# Minibinder edits against a DJ-1/PfpI family protein

The target is a DJ-1/PfpI family protein from Erysipelotrichaceae.

Target sequence: MKAAVLLANGVEEAESVTIVDFLRRAAILCTTFSVDEREITGMQGIRFFADEKLNDSIFDYDMLVVPGGRESIVRFQTDPKVLEILQRFNEEGKWVCAMCSGTRMLEAGDVIQRGRVTGYTGYEEQLKSGVFTDRIVERDGNLITSQGPATAYPFAFALIEAFGQDTTTLKERLMYSFAKGV

Starting binder sequence: GYKAVYVAAYQVAIAIAFGLDADEIIKNAKALLDKEGLELFDEFLKDLKAELDKAREETKGKDLDVIYEALFAVVAKEVGKFHDKYKAAQARNN

In silico complex, binder last:
Amino acid sequence: MKAAVLLANGVEEAESVTIVDFLRRAAILCTTFSVDEREITGMQGIRFFADEKLNDSIFDYDMLVVPGGRESIVRFQTDPKVLEILQRFNEEGKWVCAMCSGTRMLEAGDVIQRGRVTGYTGYEEQLKSGVFTDRIVERDGNLITSQGPATAYPFAFALIEAFGQDTTTLKERLMYSFAKGV
Amino acid sequence: GYKAVYVAAYQVAIAIAFGLDADEIIKNAKALLDKEGLELFDEFLKDLKAELDKAREETKGKDLDVIYEALFAVVAKEVGKFHDKYKAAQARNN
Repeated sequence: MKAAVLLANGVEEAESVTIVDFLRRAAILCTTFSVDEREITGMQGIRFFADEKLNDSIFDYDMLVVPGGRESIVRFQTDPKVLEILQRFNEEGKWVCAMCSGTRMLEAGDVIQRGRVTGYTGYEEQLKSGVFTDRIVERDGNLITSQGPATAYPFAFALIEAFGQDTTTLKERLMYSFAKGV
Repeated sequence: GYKAVYVAAYQVAIAIAFGLDADEIIKNAKALLDKEGLELFDEFLKDLKAELDKAREETKGKDLDVIYEALFAVVAKEVGKFHDKYKAAQARNN
């Protein structure tokens, strides 16, 4: 089972890197796809490389993950190929996962269909196709959503659990329970 | 269907909000609509542009995050209003 993570300039680096880092720690094949060039500059100016430029191999993946961002969300929403990918993953019952402002893609692609979702602060009226909740991570059917950069850890654990893996050992190695109460 | 119209209207709204060339996207969106839908869409474009201008003025000089979120909020609101009216109009004709 394998996960595809969408990237573009203006993406939230902390969310993107955390998602990729944790999935790979769980031995889940995780490929980053840039909608433009492989070199990415995130919202905070951190430069890094995606594994690939976006291509049709993404349809061989089992999970689509849309991190938050600023300019990246505009780029995603206006790209017919990105919308097609989102819709096909949803129609095929594959995992469609988004966090923070990335949850706007679920609305833009009309894939929520009255499902429970969460998102960045203030998104209740903006994710109007769904039932907005205040959970740190929300899962409804094939949709997994989360709120903001600080919730990237629990979001990533939910992605790993969606593939049927127990996260207890990973949480111990990350010292998650020790840090969680801070 | 209703999904295609929603997605197209959303794409149009984002392109207008962020100053992208929307001419082809608008043409494609209009191709999905009947006469009544086109009247609703024209109203939507007019309202959208007015609300975006208002949001741009209200956020002038603020951080990019504040500006982007305000424009995103206008898009979500105005697309939703259009789509609700469109669905209601289509339900009456069925």

All structures and outcomes here are computed, and none comes from a measurement.

## D65L and A73S

The D65L, A73S mutant scores far below the starting binder, which remains the template until a mutant outranks it. Binder Asp65 forms a salt bridge with target Arg70, which Leu65 only grazes. Ser73 adds a hydrogen bond to target Gln126, apparently too little to offset the lost charge pair.

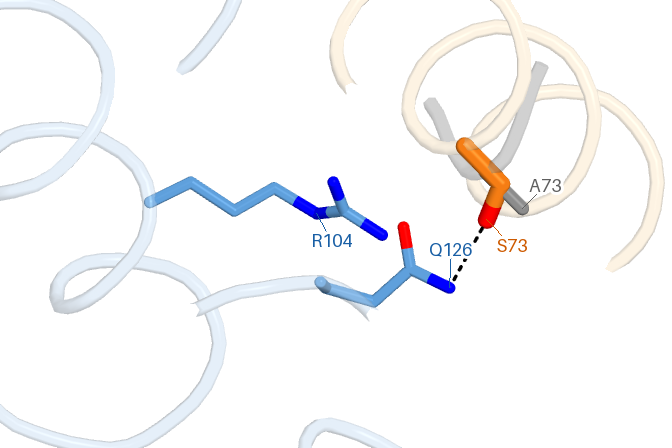
A73S beside target Arg104 and Gln126, with the old side chain gray, the new one orange and target residues blue. Only one of the repeated predictions is pictured each time, with dashes for its possible hydrogen bonds; some don't hold up in repeat predictions, and the text doesn't count them.

## K3L and L20F

Predicted affinity falls with K3L and L20F. Leu3 keeps contact with target Asp110 and reaches Gln87, while Phe20 covers target Val74 as well as Thr78. However, binder Val7 loses target Gly109, and leucine may be a poor neighbor for the acidic Asp110.

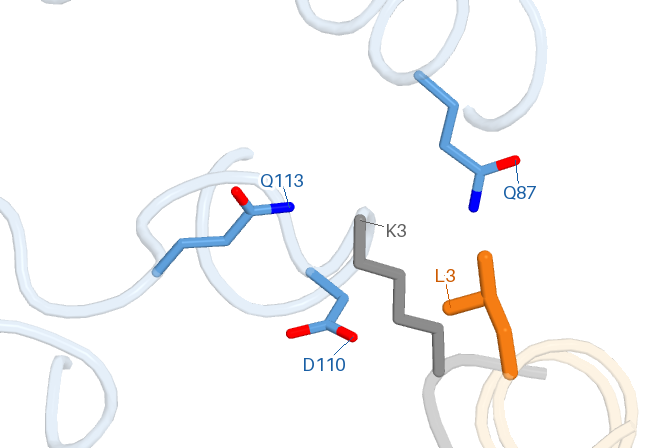
K3L with target Gln87, Asp110 and Gln113.

## Q11L and E69S

Together, Q11L and E69S are predicted to impair binding severely. The mutant cannot be placed reliably on the target. In the template, Gln11 makes only marginal contact, whereas Glu69 forms a salt bridge with target Arg104 and a hydrogen bond to Tyr123. Losing that acid is a plausible cause.

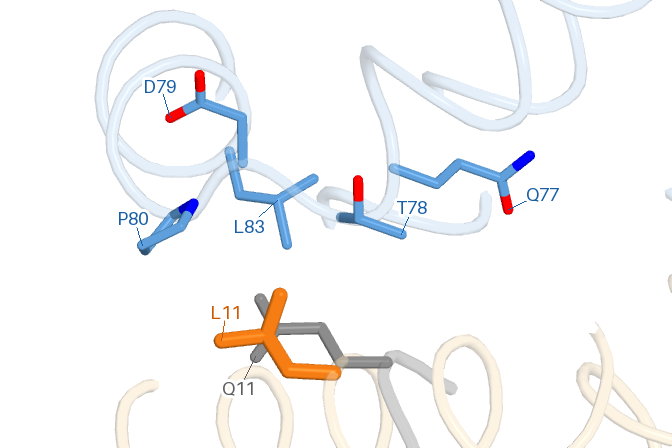
Q11L near target Gln77, Thr78, Asp79, Pro80 and Leu83.

## D42E and R56K

With D42E and R56K, the mutant ranks about level with the template and is not adopted. Both edits conserve charge on binder helix 3, and neither position has steady target contact before or after.

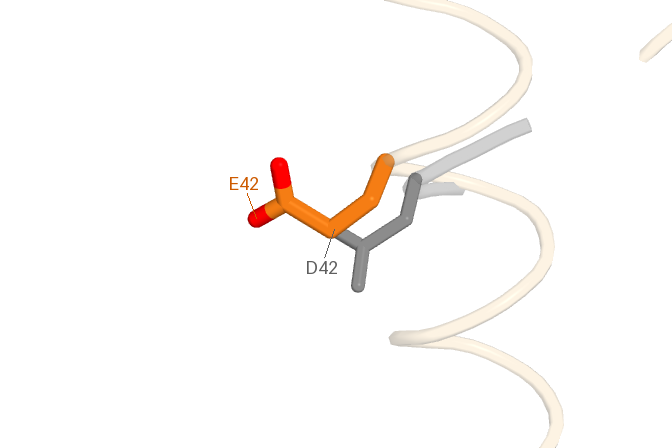
D42E, with no target residue near enough to draw.

## D65E and A73L

The pair D65E and A73L is expected to reduce affinity. Glu65 retains the salt bridge to target Arg70, and Leu73 rests against target Gln126, which also gains a hydrogen bond from binder Glu69. Yet binder Tyr68, Glu69 and Phe72 lose packing with target Glu71, Tyr123 and Ile73, respectively, suggesting that the larger side chains unsettle helix 4.

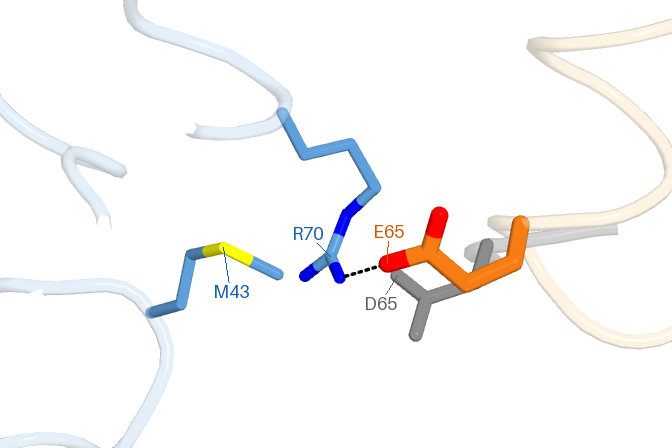
D65E beside target Met43 and Arg70.

## K3N and Y68V

K3N with Y68V leaves predicted affinity about the same, so the template stays. Val68 retains target Arg70 but gives up Glu71 and Val74, and binder Glu69 loses its salt bridge. New hydrogen bonds may compensate: a backbone bond between Asn3 and target Asp110, and another between binder Tyr10 and target Arg104.

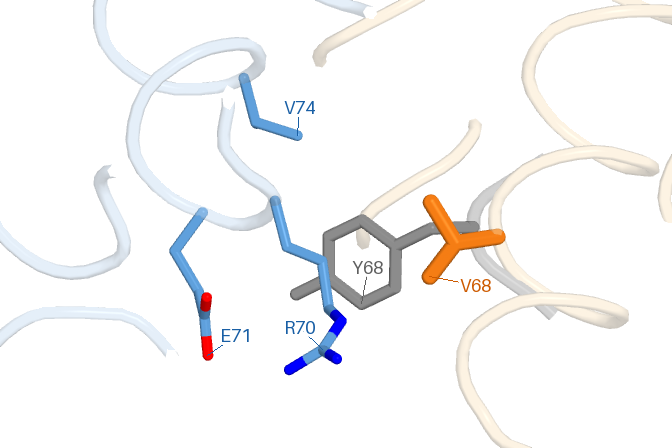
Y68V with target Arg70, Glu71 and Val74.

## K3S and Y6K

The K3S, Y6K mutant scores far above the template and replaces it. On helix 1, Tyr6 lies against the target's acidic Glu107 and Asp110. Lys6 forms salt bridges with both and a hydrogen bond to target Ser129. Ser3 makes a backbone hydrogen bond with Asp110, and binder Gly1 and Tyr2 gain contacts too. Matching the acidic patch with a positive charge probably helps, although neither edit is tested alone.

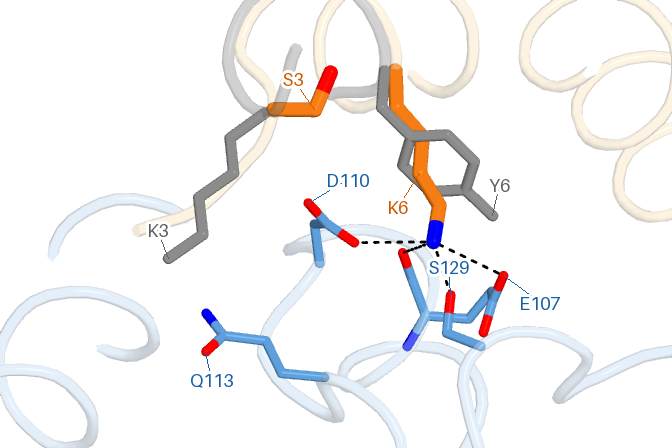
Y6K and K3S with target Glu107, Asp110, Gln113 and Ser129.

## G1Q and A76Y

Predicted affinity rises with G1Q and A76Y, and both enter the template. Ala76 on helix 4 reaches only target Gln126. Tyr76 also lies against Arg104 and Glu107, and hydrogen-bonds to Gln77 and the Arg104 backbone, though binder Glu69 loses target Tyr123 and binder Phe72 loses its backbone bond with Arg104. Gln1 gives up the bond Gly1 makes to target Gln113, so the tyrosine is the likelier contributor.

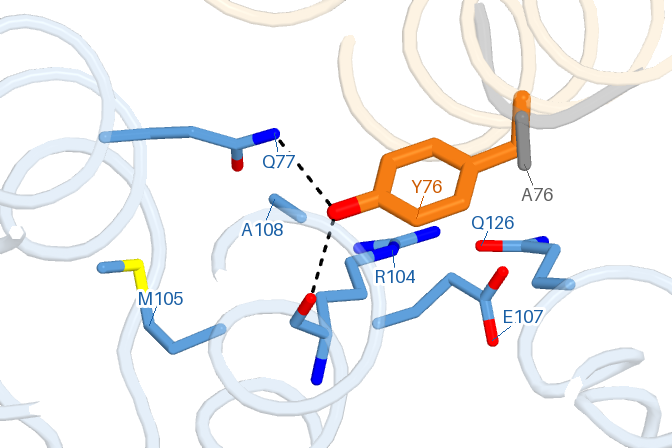
A76Y among target Gln77, Arg104, Met105, Glu107, Ala108 and Gln126.

## L20E and F72M

Combining L20E and F72M gives a mutant that ranks far worse. In a binder loop, Glu20 loses the contact Leu20 makes with target Thr78. Met72 keeps target Arg104 but not Ile73 or Val74, which the phenylalanine ring covers. Both edits remove nonpolar packing, a likely reason for the drop.

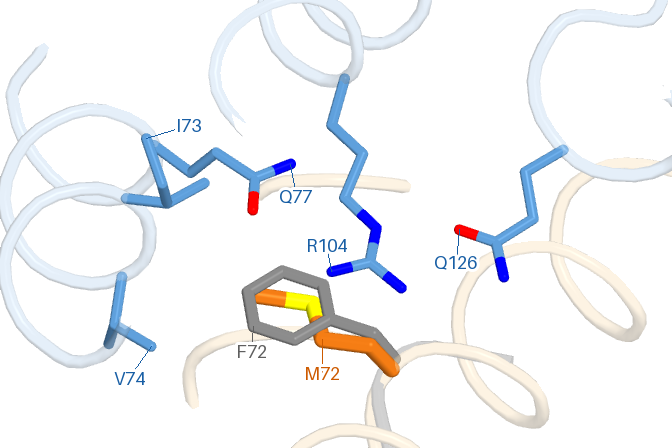
F72M with target Ile73, Val74, Gln77, Arg104 and Gln126.

## L64E and Y76A

Predicted affinity falls sharply with L64E and Y76A. Glu64 adds a salt bridge to target Arg70, while Ala76 keeps only target Gln126. Binder Glu69 and Phe72 recover their earlier hydrogen bonds, but these gains seem unable to replace the tyrosine. Glu64 may carry a cost of its own.

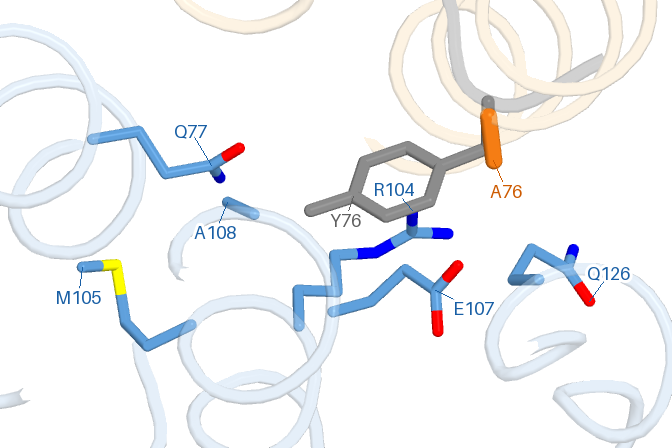
Y76A among target Gln77, Arg104, Met105, Glu107, Ala108 and Gln126.

## V7E and I14R

V7E and I14R are expected to reduce affinity greatly, and the modelled complex is too uncertain to read. In the template, Val7 sits against target Gly109, and Ile14 against target Val74, Gln77 and Thr78. Long charged side chains probably fit poorly on these uncharged surfaces.

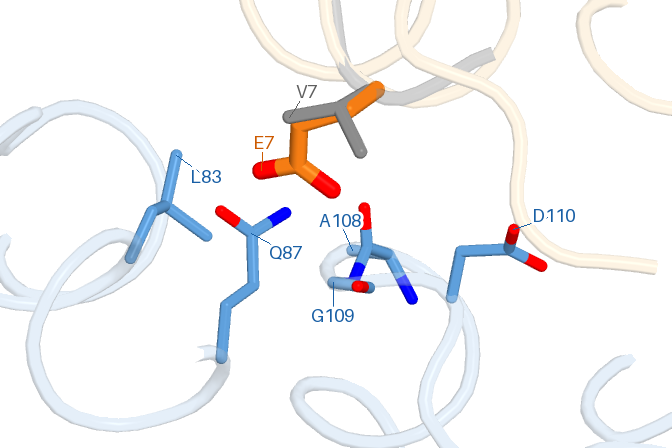
V7E, laid onto the template's pose, with target Leu83, Gln87, Ala108, Gly109 and Asp110.

## A73S and Y76A

The mutant carrying A73S and Y76A scores below the template. Ser73 only brushes target Arg104 and Gln126, and Ala76 again forfeits the tyrosine's hydrogen bonds and most of its packing. The repeated decline with a different partner edit supports a role for Tyr76.

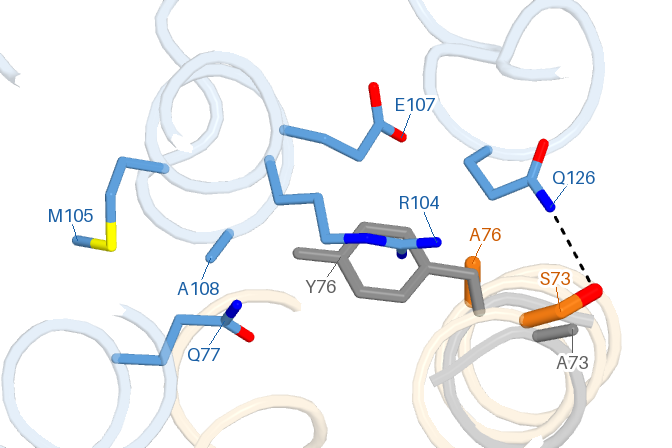
Y76A and A73S with target Gln77, Arg104, Met105, Glu107, Ala108 and Gln126.

## Y10F and F72Y

Y10F plus F72Y is predicted to impair binding. Phe10 preserves the ring's contact with target Glu107 and Ala108. Tyr72 gains hydrogen bonds to target Gln77 and the Val74 backbone but loses Ile73. Burying a hydroxyl there may cost more than it returns, though the contacts do not settle the cause.

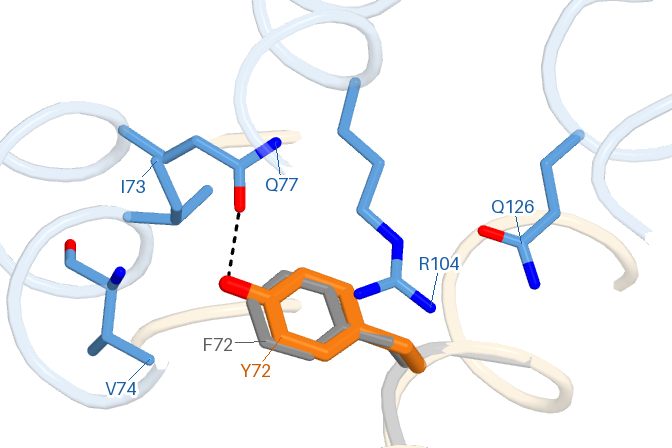
F72Y with target Ile73, Val74, Gln77, Arg104 and Gln126.

## K6A and Q11V

With K6A and Q11V, the mutant ranks far worse and has no dependable placement. Alanine cannot make the salt bridges that join Lys6 to target Glu107 and Asp110, which is the likeliest explanation. Replacing Gln11, which now touches target Leu83 in the template, could also contribute.

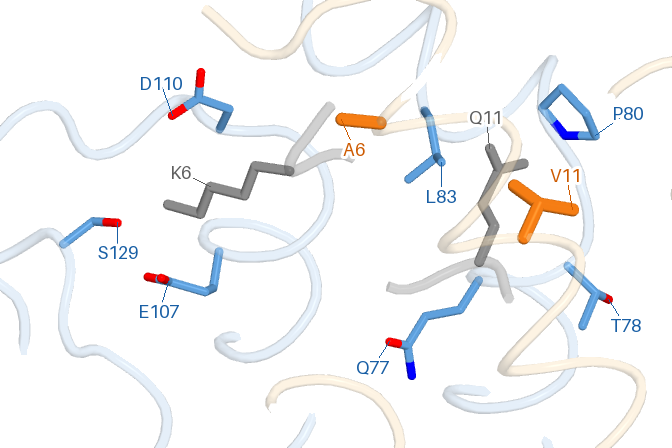
Q11V and K6A with target Gln77, Thr78, Pro80, Leu83, Glu107, Asp110 and Ser129.

## L20P and L64F

The L20P, L64F mutant scores below the template. Pro20 hardly reaches target Thr78, while Phe64 lies against target Arg70 as leucine does. Weaker loop packing, or proline's constraint on the backbone, may be responsible.

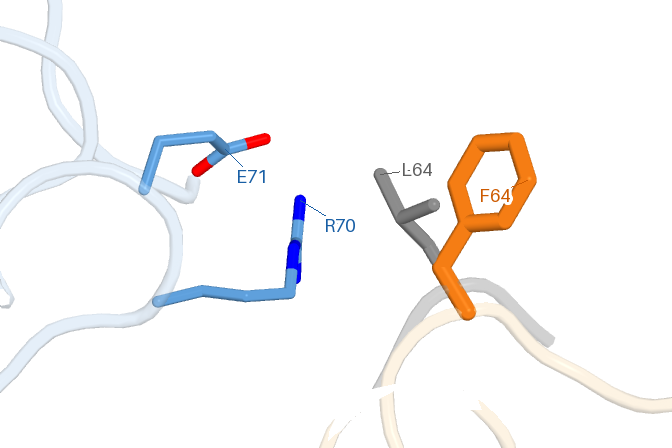
L64F beside target Arg70 and Glu71.

## Y10K and F18V

Predicted affinity falls steeply with Y10K and F18V, and no reliable binding arrangement emerges. The template's Tyr10 covers target Glu107 and Ala108, and its Phe18 meets target Val74. Removing both rings probably strips helix 1 of broad packing surfaces.

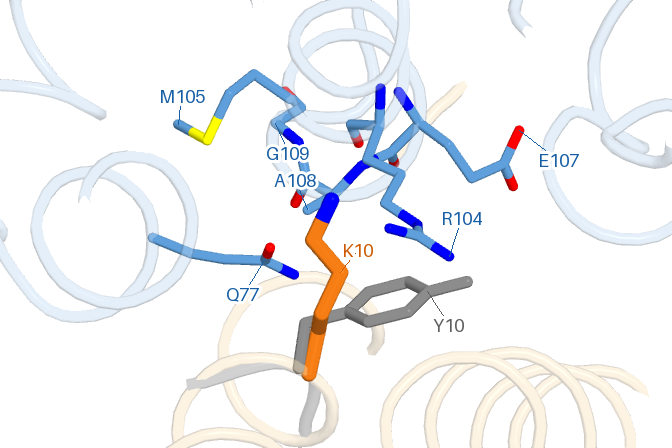
Y10K, laid onto the template's pose, with target Gln77, Arg104, Met105, Glu107, Ala108 and Gly109.

## Q11I and I14T

Q11I and I14T are expected to enhance affinity, and both are kept. Where Gln11 meets only target Leu83, Ile11 also reaches Thr78 and Pro80, a largely nonpolar patch. Thr14 preserves contact with target Val74, Gln77 and Thr78 while adding a hydrogen bond to Gln77. Either edit may contribute. The result hints that the earlier Leu11 and Val11 mutants suffer mainly from their partner edits.

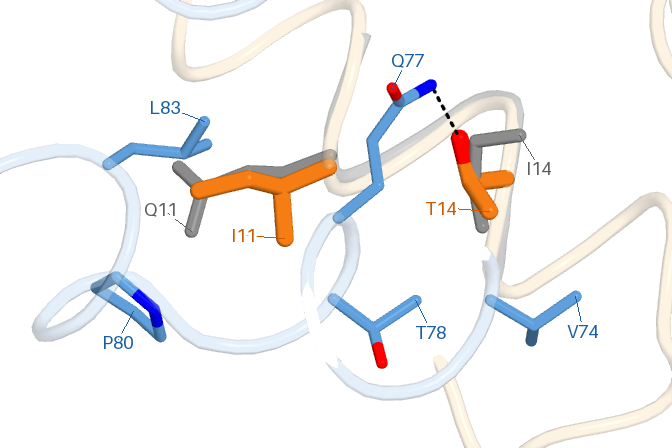
I14T and Q11I with target Val74, Gln77, Thr78, Pro80 and Leu83.

## G1Q, K3S, Y6K, Q11I, I14T and A76Y together

The best design of the series carries these edits, ranks far better than the start and has a confidently predicted interface.

Final sequence: QYSAVKVAAYIVATAIAFGLDADEIIKNAKALLDKEGLELFDEFLKDLKAELDKAREETKGKDLDVIYEALFAVVYKEVGKFHDKYKAAQARNN

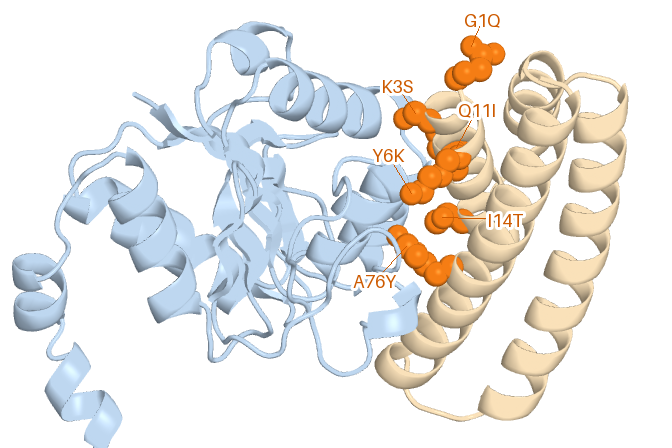
The final complex, with the target pale blue, the binder pale orange and side chains that differ from the start as orange spheres.

## What the predictions favor

Binder helices 1 and 4 carry the interface, and the preferences along them are inferred from paired edits. On helix 1, the predictions favor lysine at 6 against target Glu107 and Asp110, with a small polar residue at 3. Nonpolar Val7 and Ile11 suit the surface around target Leu83, Thr14 bonds to target Gln77, and rings at 10 and 18 supply packing, joined by Leu20 in the following loop.

On helix 4, they favor acids at 65 and 69 facing target Arg70 and Arg104, phenylalanine at 72 against target Ile73 and Val74, and tyrosine at 76 reaching target Gln77 and Arg104. Position 68 appears more tolerant.

The predictions argue against charges at 7 and 14, removing the charges at 6, 65 or 69, and giving up the rings at 10, 18, 72 or 76. An extra hydrogen bond or salt bridge often fails to compensate when existing packing is lost.